# Nanobody swaps against an IS200-like transposase domain

The target is a transposase IS200-like domain-containing protein from Eubacteriales.

Target sequence: METKDKLPKRKKNRLKDYDYSGSGAYFITVCTKEGECIFWDKSQPEFVGEDSILPPENVRLSTCGEIVKEAIEFIPKQYTHIELLRYVVMPNHIHMVLFIPYTDGKTIASPTGISTVVGQMKRYVSKKIGEGIWQKSFHDHVIRDKSDYEEIEKYIYENPAKWQYDCFYKKSK

Starting nanobody, numbered sequentially along the chain: EVQLVESGGGLVQAGESLRLSCAASGSSRRLFEMGWYRQPPGKQREGVAAIMFTGATMYAESVKGRFAISKANAKNTVYLQMNSLRPEDTAVYYCKVENSRASYWGQGTQVTVSS

This is the structural model for those sequences.
Amino acid sequence: METKDKLPKRKKNRLKDYDYSGSGAYFITVCTKEGECIFWDKSQPEFVGEDSILPPENVRLSTCGEIVKEAIEFIPKQYTHIELLRYVVMPNHIHMVLFIPYTDGKTIASPTGISTVVGQMKRYVSKKIGEGIWQKSFHDHVIRDKSDYEEIEKYIYENPAKWQYDCFYKKSK
Amino acid sequence: EVQLVESGGGLVQAGESLRLSCAASGSSRRLFEMGWYRQPPGKQREGVAAIMFTGATMYAESVKGRFAISKANAKNTVYLQMNSLRPEDTAVYYCKVENSRASYWGQGTQVTVSS
């Protein structure tokens, strides 16, 4: 049977009141304690040339960074109501866009909300690394429309090449 | 073109507080990052505190627990509450904001903390 109502959908363009379990796209940021830079491999240059491109998928990750990457990529496998659209692992934080598609006319039994999903991802990573590494909580932005998504997608894609100018930049070593 | 208006600097005694503000105007694009940097006398500029548009924050170790960064989204304004000031906090403080096109810097405001 062909799937006909698979729509990328935002919840609302002018939402004053927000429900993390609702449909829509969510830009999420999770940061390490004290901004500790633990996710990039030491061989990954922090400084690239001005016109260089370093896509998120080409970043050389440390063992801890690979654990985080694995945890992020497992989200849509564990939570089938959630799609992973984009992500980046930075030296001391991550960004990801999680999307809950709108399913018109269908009832979905108690889908797990974004805050629970992010919390479980953070816990898995900390257990695997063997210590607590995260700042408390996480931060998100509900993506309002296509233009908003396009700006966020560009930000994520360009993030690794601009690490030295990032507001969370800390010199490693 | 983004324009930044900084305010709140001055001369204070050790242990006192100051609040810096930086209002950004003229951007039709989202400001992804907002923050404060400082340049102590004779030293290189260093990051102090930053806040993402999502509310995520990060602090330099030397100011954590004493300084608090916040923002007013409707006004594109970032604040730095500086408590328990020390002579080592003496510096020119710069606001920086970033949209999808460029980073923009304020002109700087002097903070002087006497012992």

None of these binders has been made or tested; all structures and binding effects are predictions.

## The CDR loops and the target's helices

Variant 1 combines R29→V, F32→Y and S100→D. Binder R29 forms a salt bridge with target E151, F32 rests against target E151, I152 and Y155, and S100 makes a backbone hydrogen bond to target K154. Do these swaps leave predicted affinity intact?

Result: No, predicted affinity drops sharply. The binder cannot be placed reliably, and no single swap can be blamed. The starting design remains the best so far.

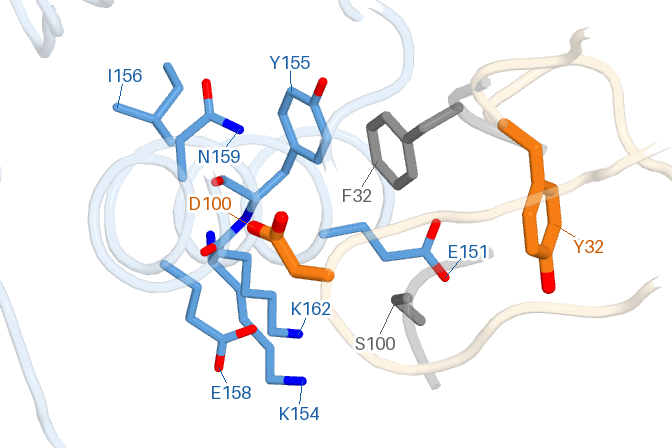
S100→D and F32→Y are overlaid on the earlier pose, with old side chains gray, new ones orange, and target residues including E151, K154 and Y155 blue. Only one of the repeated predictions is pictured each time, with dashes for its possible hydrogen bonds; the text goes by what most predictions agree on, which may be fewer bonds.

Variant 2 makes F53→N and K96→N. Binder F53 lies against target F27 and H141, while K96 hydrogen-bonds to the backbone of target Y165. Is the pair positive, negative or null for affinity?

Result: Strongly negative, by prediction, with no dependable binding position. A small polar amide may be a poor partner for two target rings, but the swaps are not separated.

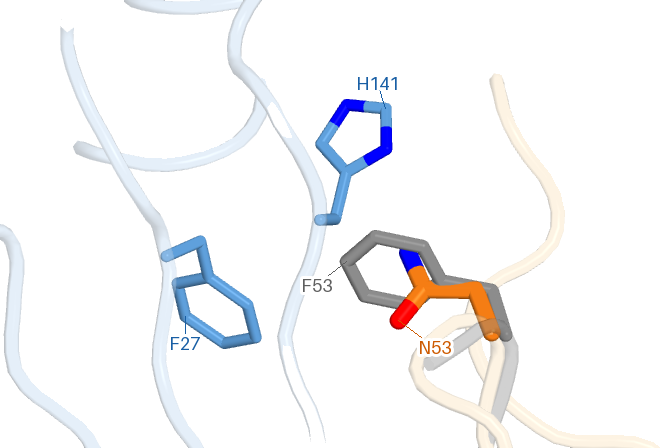
F53→N is overlaid on the earlier pose beside target F27 and H141.

Variant 3 makes only R29→F, replacing the binder arginine paired with target E151. Does it retain, exceed or fall short of the binding of the best design so far?

Result: Predicted binding falls far short, and the pose is uncertain. A hydrophobic ring probably suits this acidic neighborhood less well than a flexible, charged side chain.

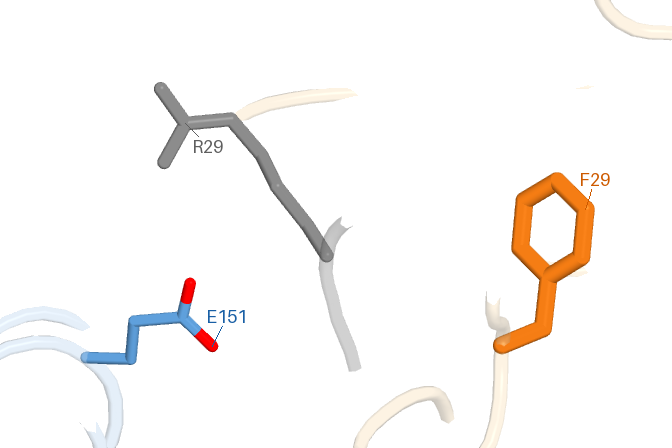
R29→F is overlaid on the earlier pose beside target E151.

## CDR2 and the target's strands

Variant 4 pairs G55→D with T57→I. Binder G55 only grazes target H139, and T57 brushes target Q135, H139 and F168. Would this be a gain or a loss for binding?

Result: A predicted loss, with no trustworthy pose. Such light contacts do not explain it, though either swap could alter the loop's shape.

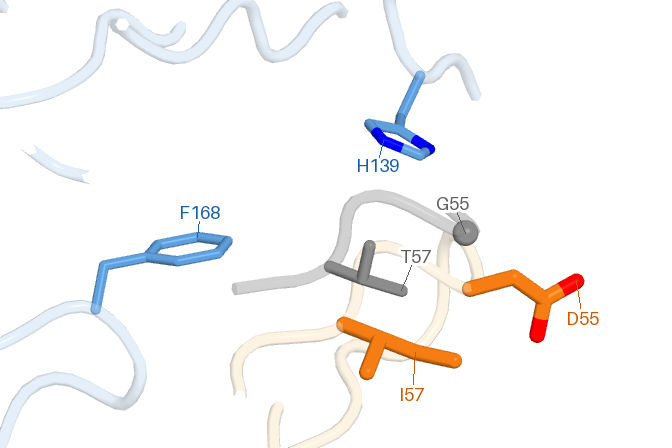
T57→I and G55→D appear with target H139 and F168.

Variant 5 introduces M52→F and K96→R. Binder M52 touches target Y155, C167 and F168, and K96 hydrogen-bonds to the backbone of target Y165. Is affinity left intact?

Result: No, predicted affinity actually rises greatly, and both swaps are carried forward. F52 sits against a different patch, target T29, C31, H93 and H95. R96 keeps the hydrogen bond and also leans on target Y165.

Elsewhere, binder F32 reaches target F27, while binder Y37 and T54 gain hydrogen bonds to the target's Y165 backbone and T29, respectively. A flat ring plausibly fits the histidine-bearing strand surface well, although the gain belongs to the pair.

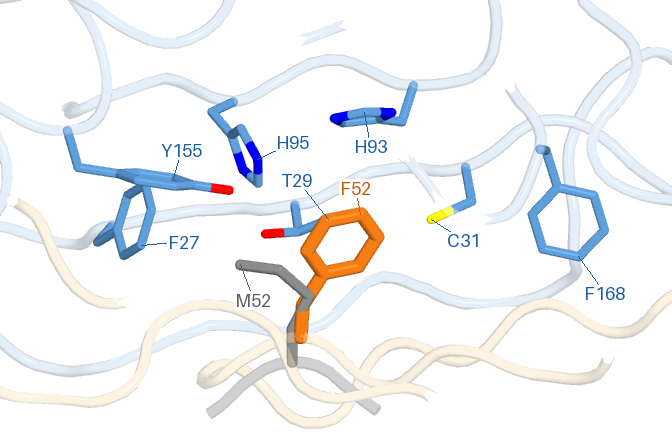
M52→F is shown among target T29, C31, H93, H95, Y155 and F168.

Variant 6 makes T54→L. Binder T54 contacts target F27, T29, H139 and D140, with a hydrogen bond to T29. Does the swap rate as positive, negative or null?

Result: Negative for predicted affinity, by a wide margin. L54 touches target F27, I28, H139, D140 and H141 and makes a backbone hydrogen bond to H139, but both it and binder A56 lose target T29. Leucine is probably too bulky or nonpolar here, despite its new neighbors.

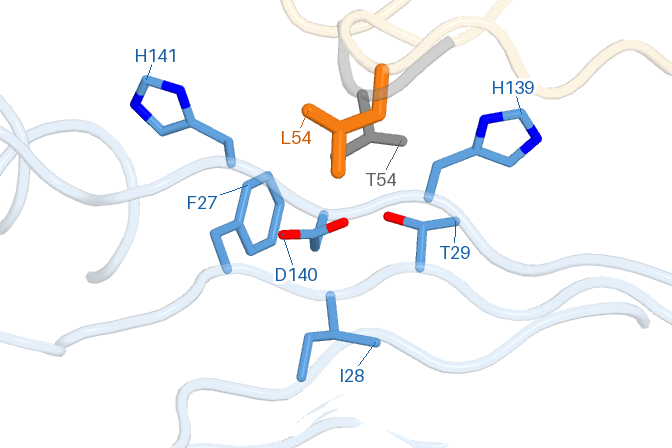
T54→L is shown with target F27, I28, T29, H139, D140 and H141.

Variant 7 combines R30→K and F52→I. Binder R30 has a salt bridge with target D148 and a backbone hydrogen bond to E151; F52 covers target T29, C31, H93 and H95. Does the variant match, exceed or fall short of the best design so far?

Result: It falls short in predicted binding, and the pose moves. K30 keeps both interactions but lies near the positive target R144. I52 touches target T29 and F168, leaving the histidines. Charge repulsion or the missing ring could be responsible.

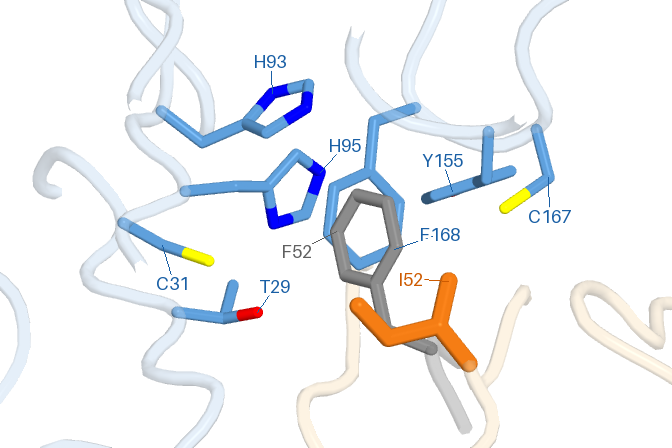
F52→I appears with target T29, C31, H93, H95 and F168.

Variant 8 makes F53→L and T54→K. Binder F53 rests on target H141, while T54 sits among target F27, T29, H139 and D140 and hydrogen-bonds to T29. Would binding gain or lose?

Result: A large loss is predicted, and the complex has no reliable arrangement. Long, charged lysine may not fit where threonine does, though this pair alone cannot establish that.

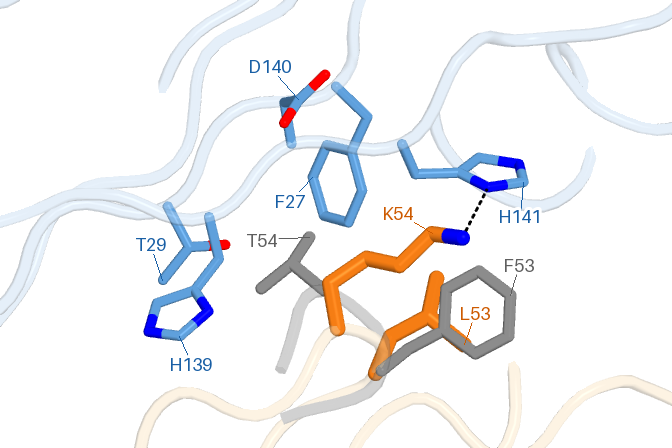
T54→K and F53→L appear with target F27, T29, H139, D140 and H141.

## CDR1, CDR2 and the target's aromatic residues

Variant 9 makes E33→I. Binder E33 lies against target Y155 and hydrogen-bonds to it, close to the similarly charged target D166. Does the swap leave affinity intact?

Result: No, computed affinity drops steeply. I33 scarcely reaches target Y155, and binder Y37 loses its hydrogen bonds to the target backbone at Y165 and C167. Glutamate's polar contact apparently outweighs any repulsion from D166.

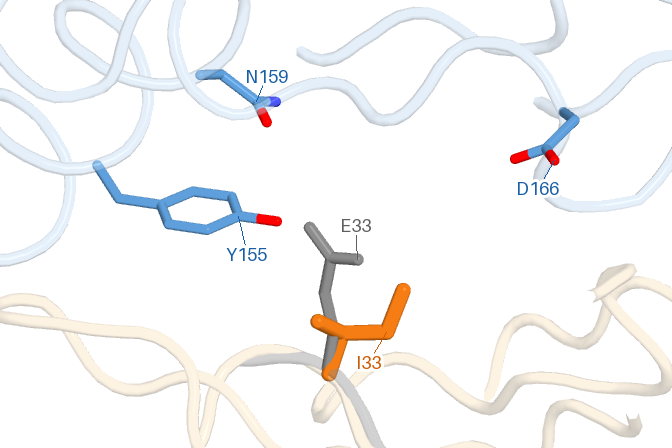
E33→I is shown with target Y155, N159 and D166.

Variant 10 makes G55→Y, at a binder glycine that only skims target H139. Is this positive, negative or null for affinity?

Result: Negative, according to the prediction. Y55 also just skims H139, so contacts offer no explanation. Glycine may allow a backbone turn that larger residues strain.

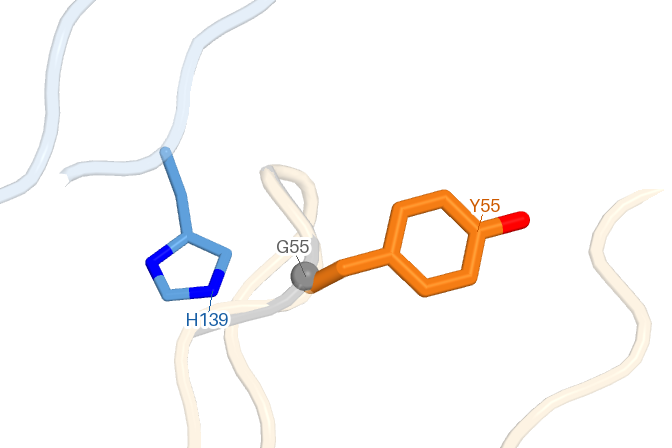
G55→Y appears beside target H139.

Variant 11 pairs F52→Q with T54→S. Binder F52 covers target T29, C31, H93 and H95; T54 touches target F27, H139, D140 and its hydrogen-bond partner T29. Does the variant retain, exceed or fall short of the binding of the best design so far?

Result: Modelled binding falls far short. Q52 leaves the strand patch for target F168. S54 still touches target F27 and H139, keeps the T29 hydrogen bond and adds a backbone one to H139. Losing the ring seems the likelier cause, but it is not isolated.

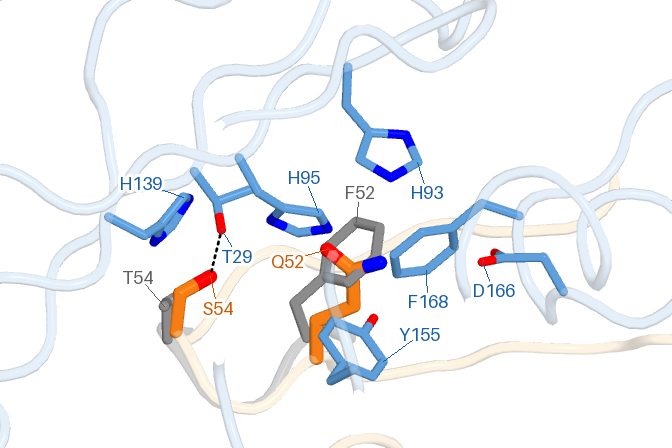
T54→S and F52→Q appear with target T29, H93, H95, H139 and F168.

Variant 12 makes F53→L alone, replacing the binder ring that rests on target H141. Would that be a gain or a loss for binding?

Result: A predicted gain, and L53 is kept. It contacts target F27 as well as H141, while binder T54 reaches target I28 and binder S100 reaches target E151. A smaller hydrophobic side chain may settle better against the two rings. This also implicates T54→K in variant 8.

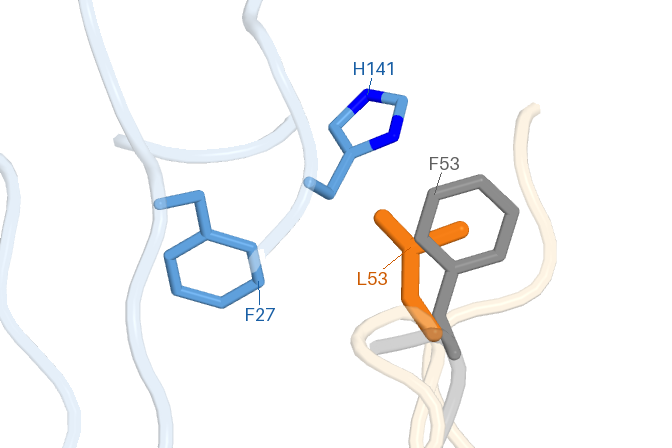
F53→L is shown with target F27 and H141.

Variant 13 combines F32→Y and M58→W. Binder F32 nestles against target F27, E151, I152 and Y155, and M58 against target C31, N92 and F168. Does affinity stay intact?

Result: No, predicted affinity falls heavily, and the binder shifts. Y32 gains a hydrogen bond to target E151 but loses F27, while W58 keeps only target N92. Either larger side chain may crowd its site.

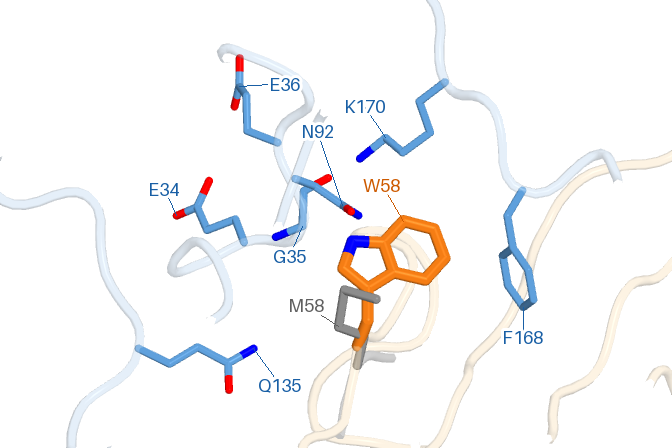
M58→W appears with target E34, G35, N92 and F168.

Variant 14 makes F32→P, replacing the binder ring that touches target F27, E151, I152 and Y155. How does it rate for affinity: positive, negative or null?

Result: Strongly negative in the prediction. P32 keeps target E151 and Y155 but loses F27 and I152, and binder R30 loses its backbone hydrogen bond to E151. New hydrogen bonds from binder S100 to E151 do not compensate. Proline probably underfills this hydrophobic site and may distort CDR1.

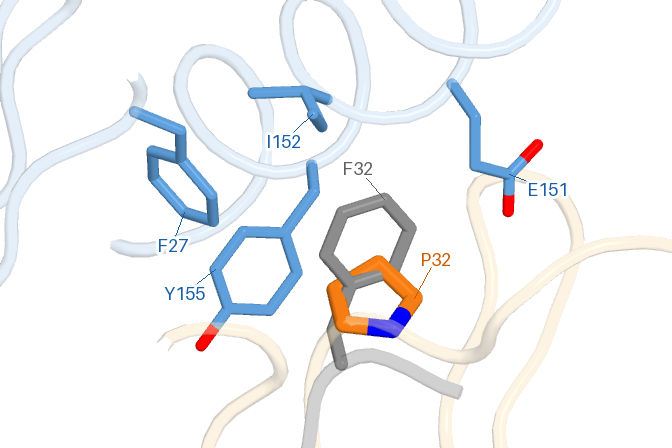
F32→P is shown with target F27, E151, I152 and Y155.

## CDR3 and the neighboring loops

Variant 15 makes S100→A and R101→V. Binder S100 touches target E151, and R101 has only glancing contact with target K162. Does it match, exceed or fall short of the best design so far?

Result: It exceeds it in predicted binding, and both swaps are kept. A100 contacts target E151 and K154, and V101 also meets K154. Small nonpolar groups may suit that lysine's hydrocarbon stem, and removing a positive charge near target lysines could help.

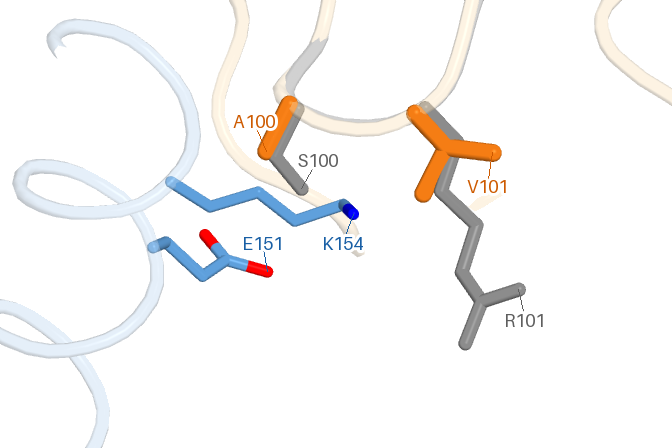
S100→A and R101→V appear with target E151 and K154.

Variant 16 combines T54→S, T57→S and R96→N. Binder T54 touches target F27, I28, T29, H139 and D140, hydrogen-bonding to T29. Binder T57 makes a backbone hydrogen bond to target Q135, and R96 leans on target Y165 and bonds to its backbone. Is this a gain or a loss for binding?

Result: A predicted gain, and all three are carried forward. S54 keeps only target H139 and D140, S57 preserves the Q135 bond, and N96 makes little contact. Binder R30 gains a hydrogen bond to target H141 and takes over the E151 salt bridge from binder R29. The thinner local contacts do not explain the gain, though the CDR1 rearrangement might contribute.

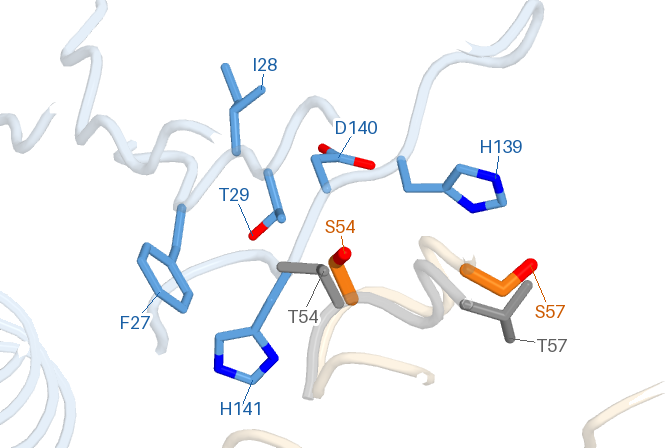
T54→S and T57→S appear with target F27, T29, H139 and D140.

Variant 17 makes F52→M and S54→D. Binder F52 covers target T29, C31, H93 and H95, and S54 touches target H139 and D140. Do the swaps leave affinity intact?

Result: No, predicted affinity drops greatly, and the pose changes. M52 contacts target H95, Y155 and F168. D54 adds contacts, including hydrogen bonds to target T29, but binder R30 loses its bond to target H141 and binder F32 loses target F27. The missing ring or a charge in a tight site could be responsible.

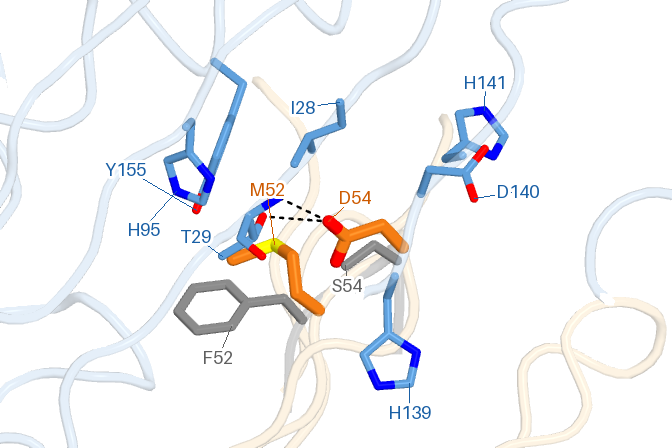
S54→D and F52→M appear with target T29, H95, H139, D140 and Y155.

Variant 18 makes F32→T, where the binder's ring meets target F27, E151, I152 and Y155. Is it positive, negative or null for affinity?

Result: The predicted effect is strongly negative, with no dependable pose, and the swap is dropped. Threonine is probably too short and polar to fill this site.

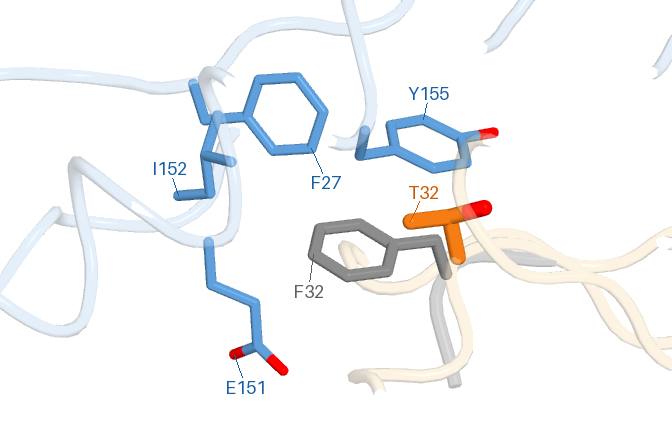
F32→T is overlaid on the earlier pose with target F27, E151, I152 and Y155.

## The whole interface

The best design overall is variant 16, predicted to bind far better than the start. It carries M52→F, F53→L, T54→S, T57→S, K96→N, S100→A and R101→V.

Final sequence: EVQLVESGGGLVQAGESLRLSCAASGSSRRLFEMGWYRQPPGKQREGVAAIFLSGASMYAESVKGRFAISKANAKNTVYLQMNSLRPEDTAVYYCNVENAVASYWGQGTQVTVSS

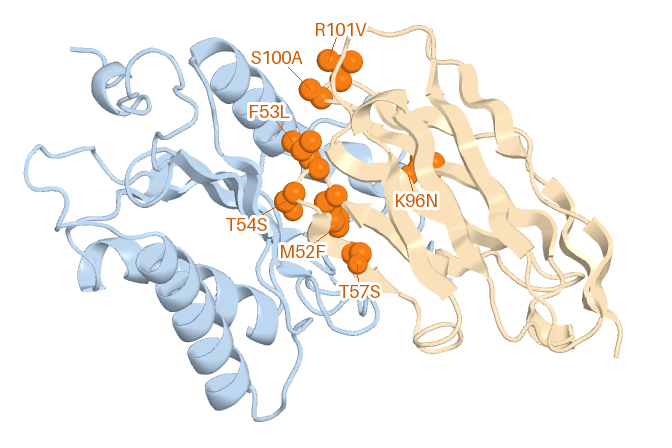
The final complex shows the target in pale blue and the binder in pale orange, with side chains that differ from the start as orange spheres.

The predictions favor a closely fitted hydrophobic center: binder F32 against target F27, I152 and Y155; binder F52 over target T29, C31, H93 and H95; and binder L53 against target F27 and H141. Binder M58 extends this surface to target C31, N92 and F168. Single swaps support the choices at 32 and 53, whereas the evidence at 52 and 58 comes from combinations.

Around that center, they favor keeping the binder's R29 and R30 near the acidic helix bearing target D148 and E151, along with binder E33 and G55 and a small hydroxyl side chain at 54. Binder A100 and V101 together suit target K154, while position 96 need not stay positive. Framework contacts, such as binder K64 with target E34 and binder W105 with target Y165, are present but never varied.

The predictions disfavor replacing the binder's F32, putting hydrophobic residues at 29 or 33, and adding bulk at 54 or 55. Charge at 54 also looks unfavorable. Extra contacts at one position are a poor guide when the neighboring residues lose theirs.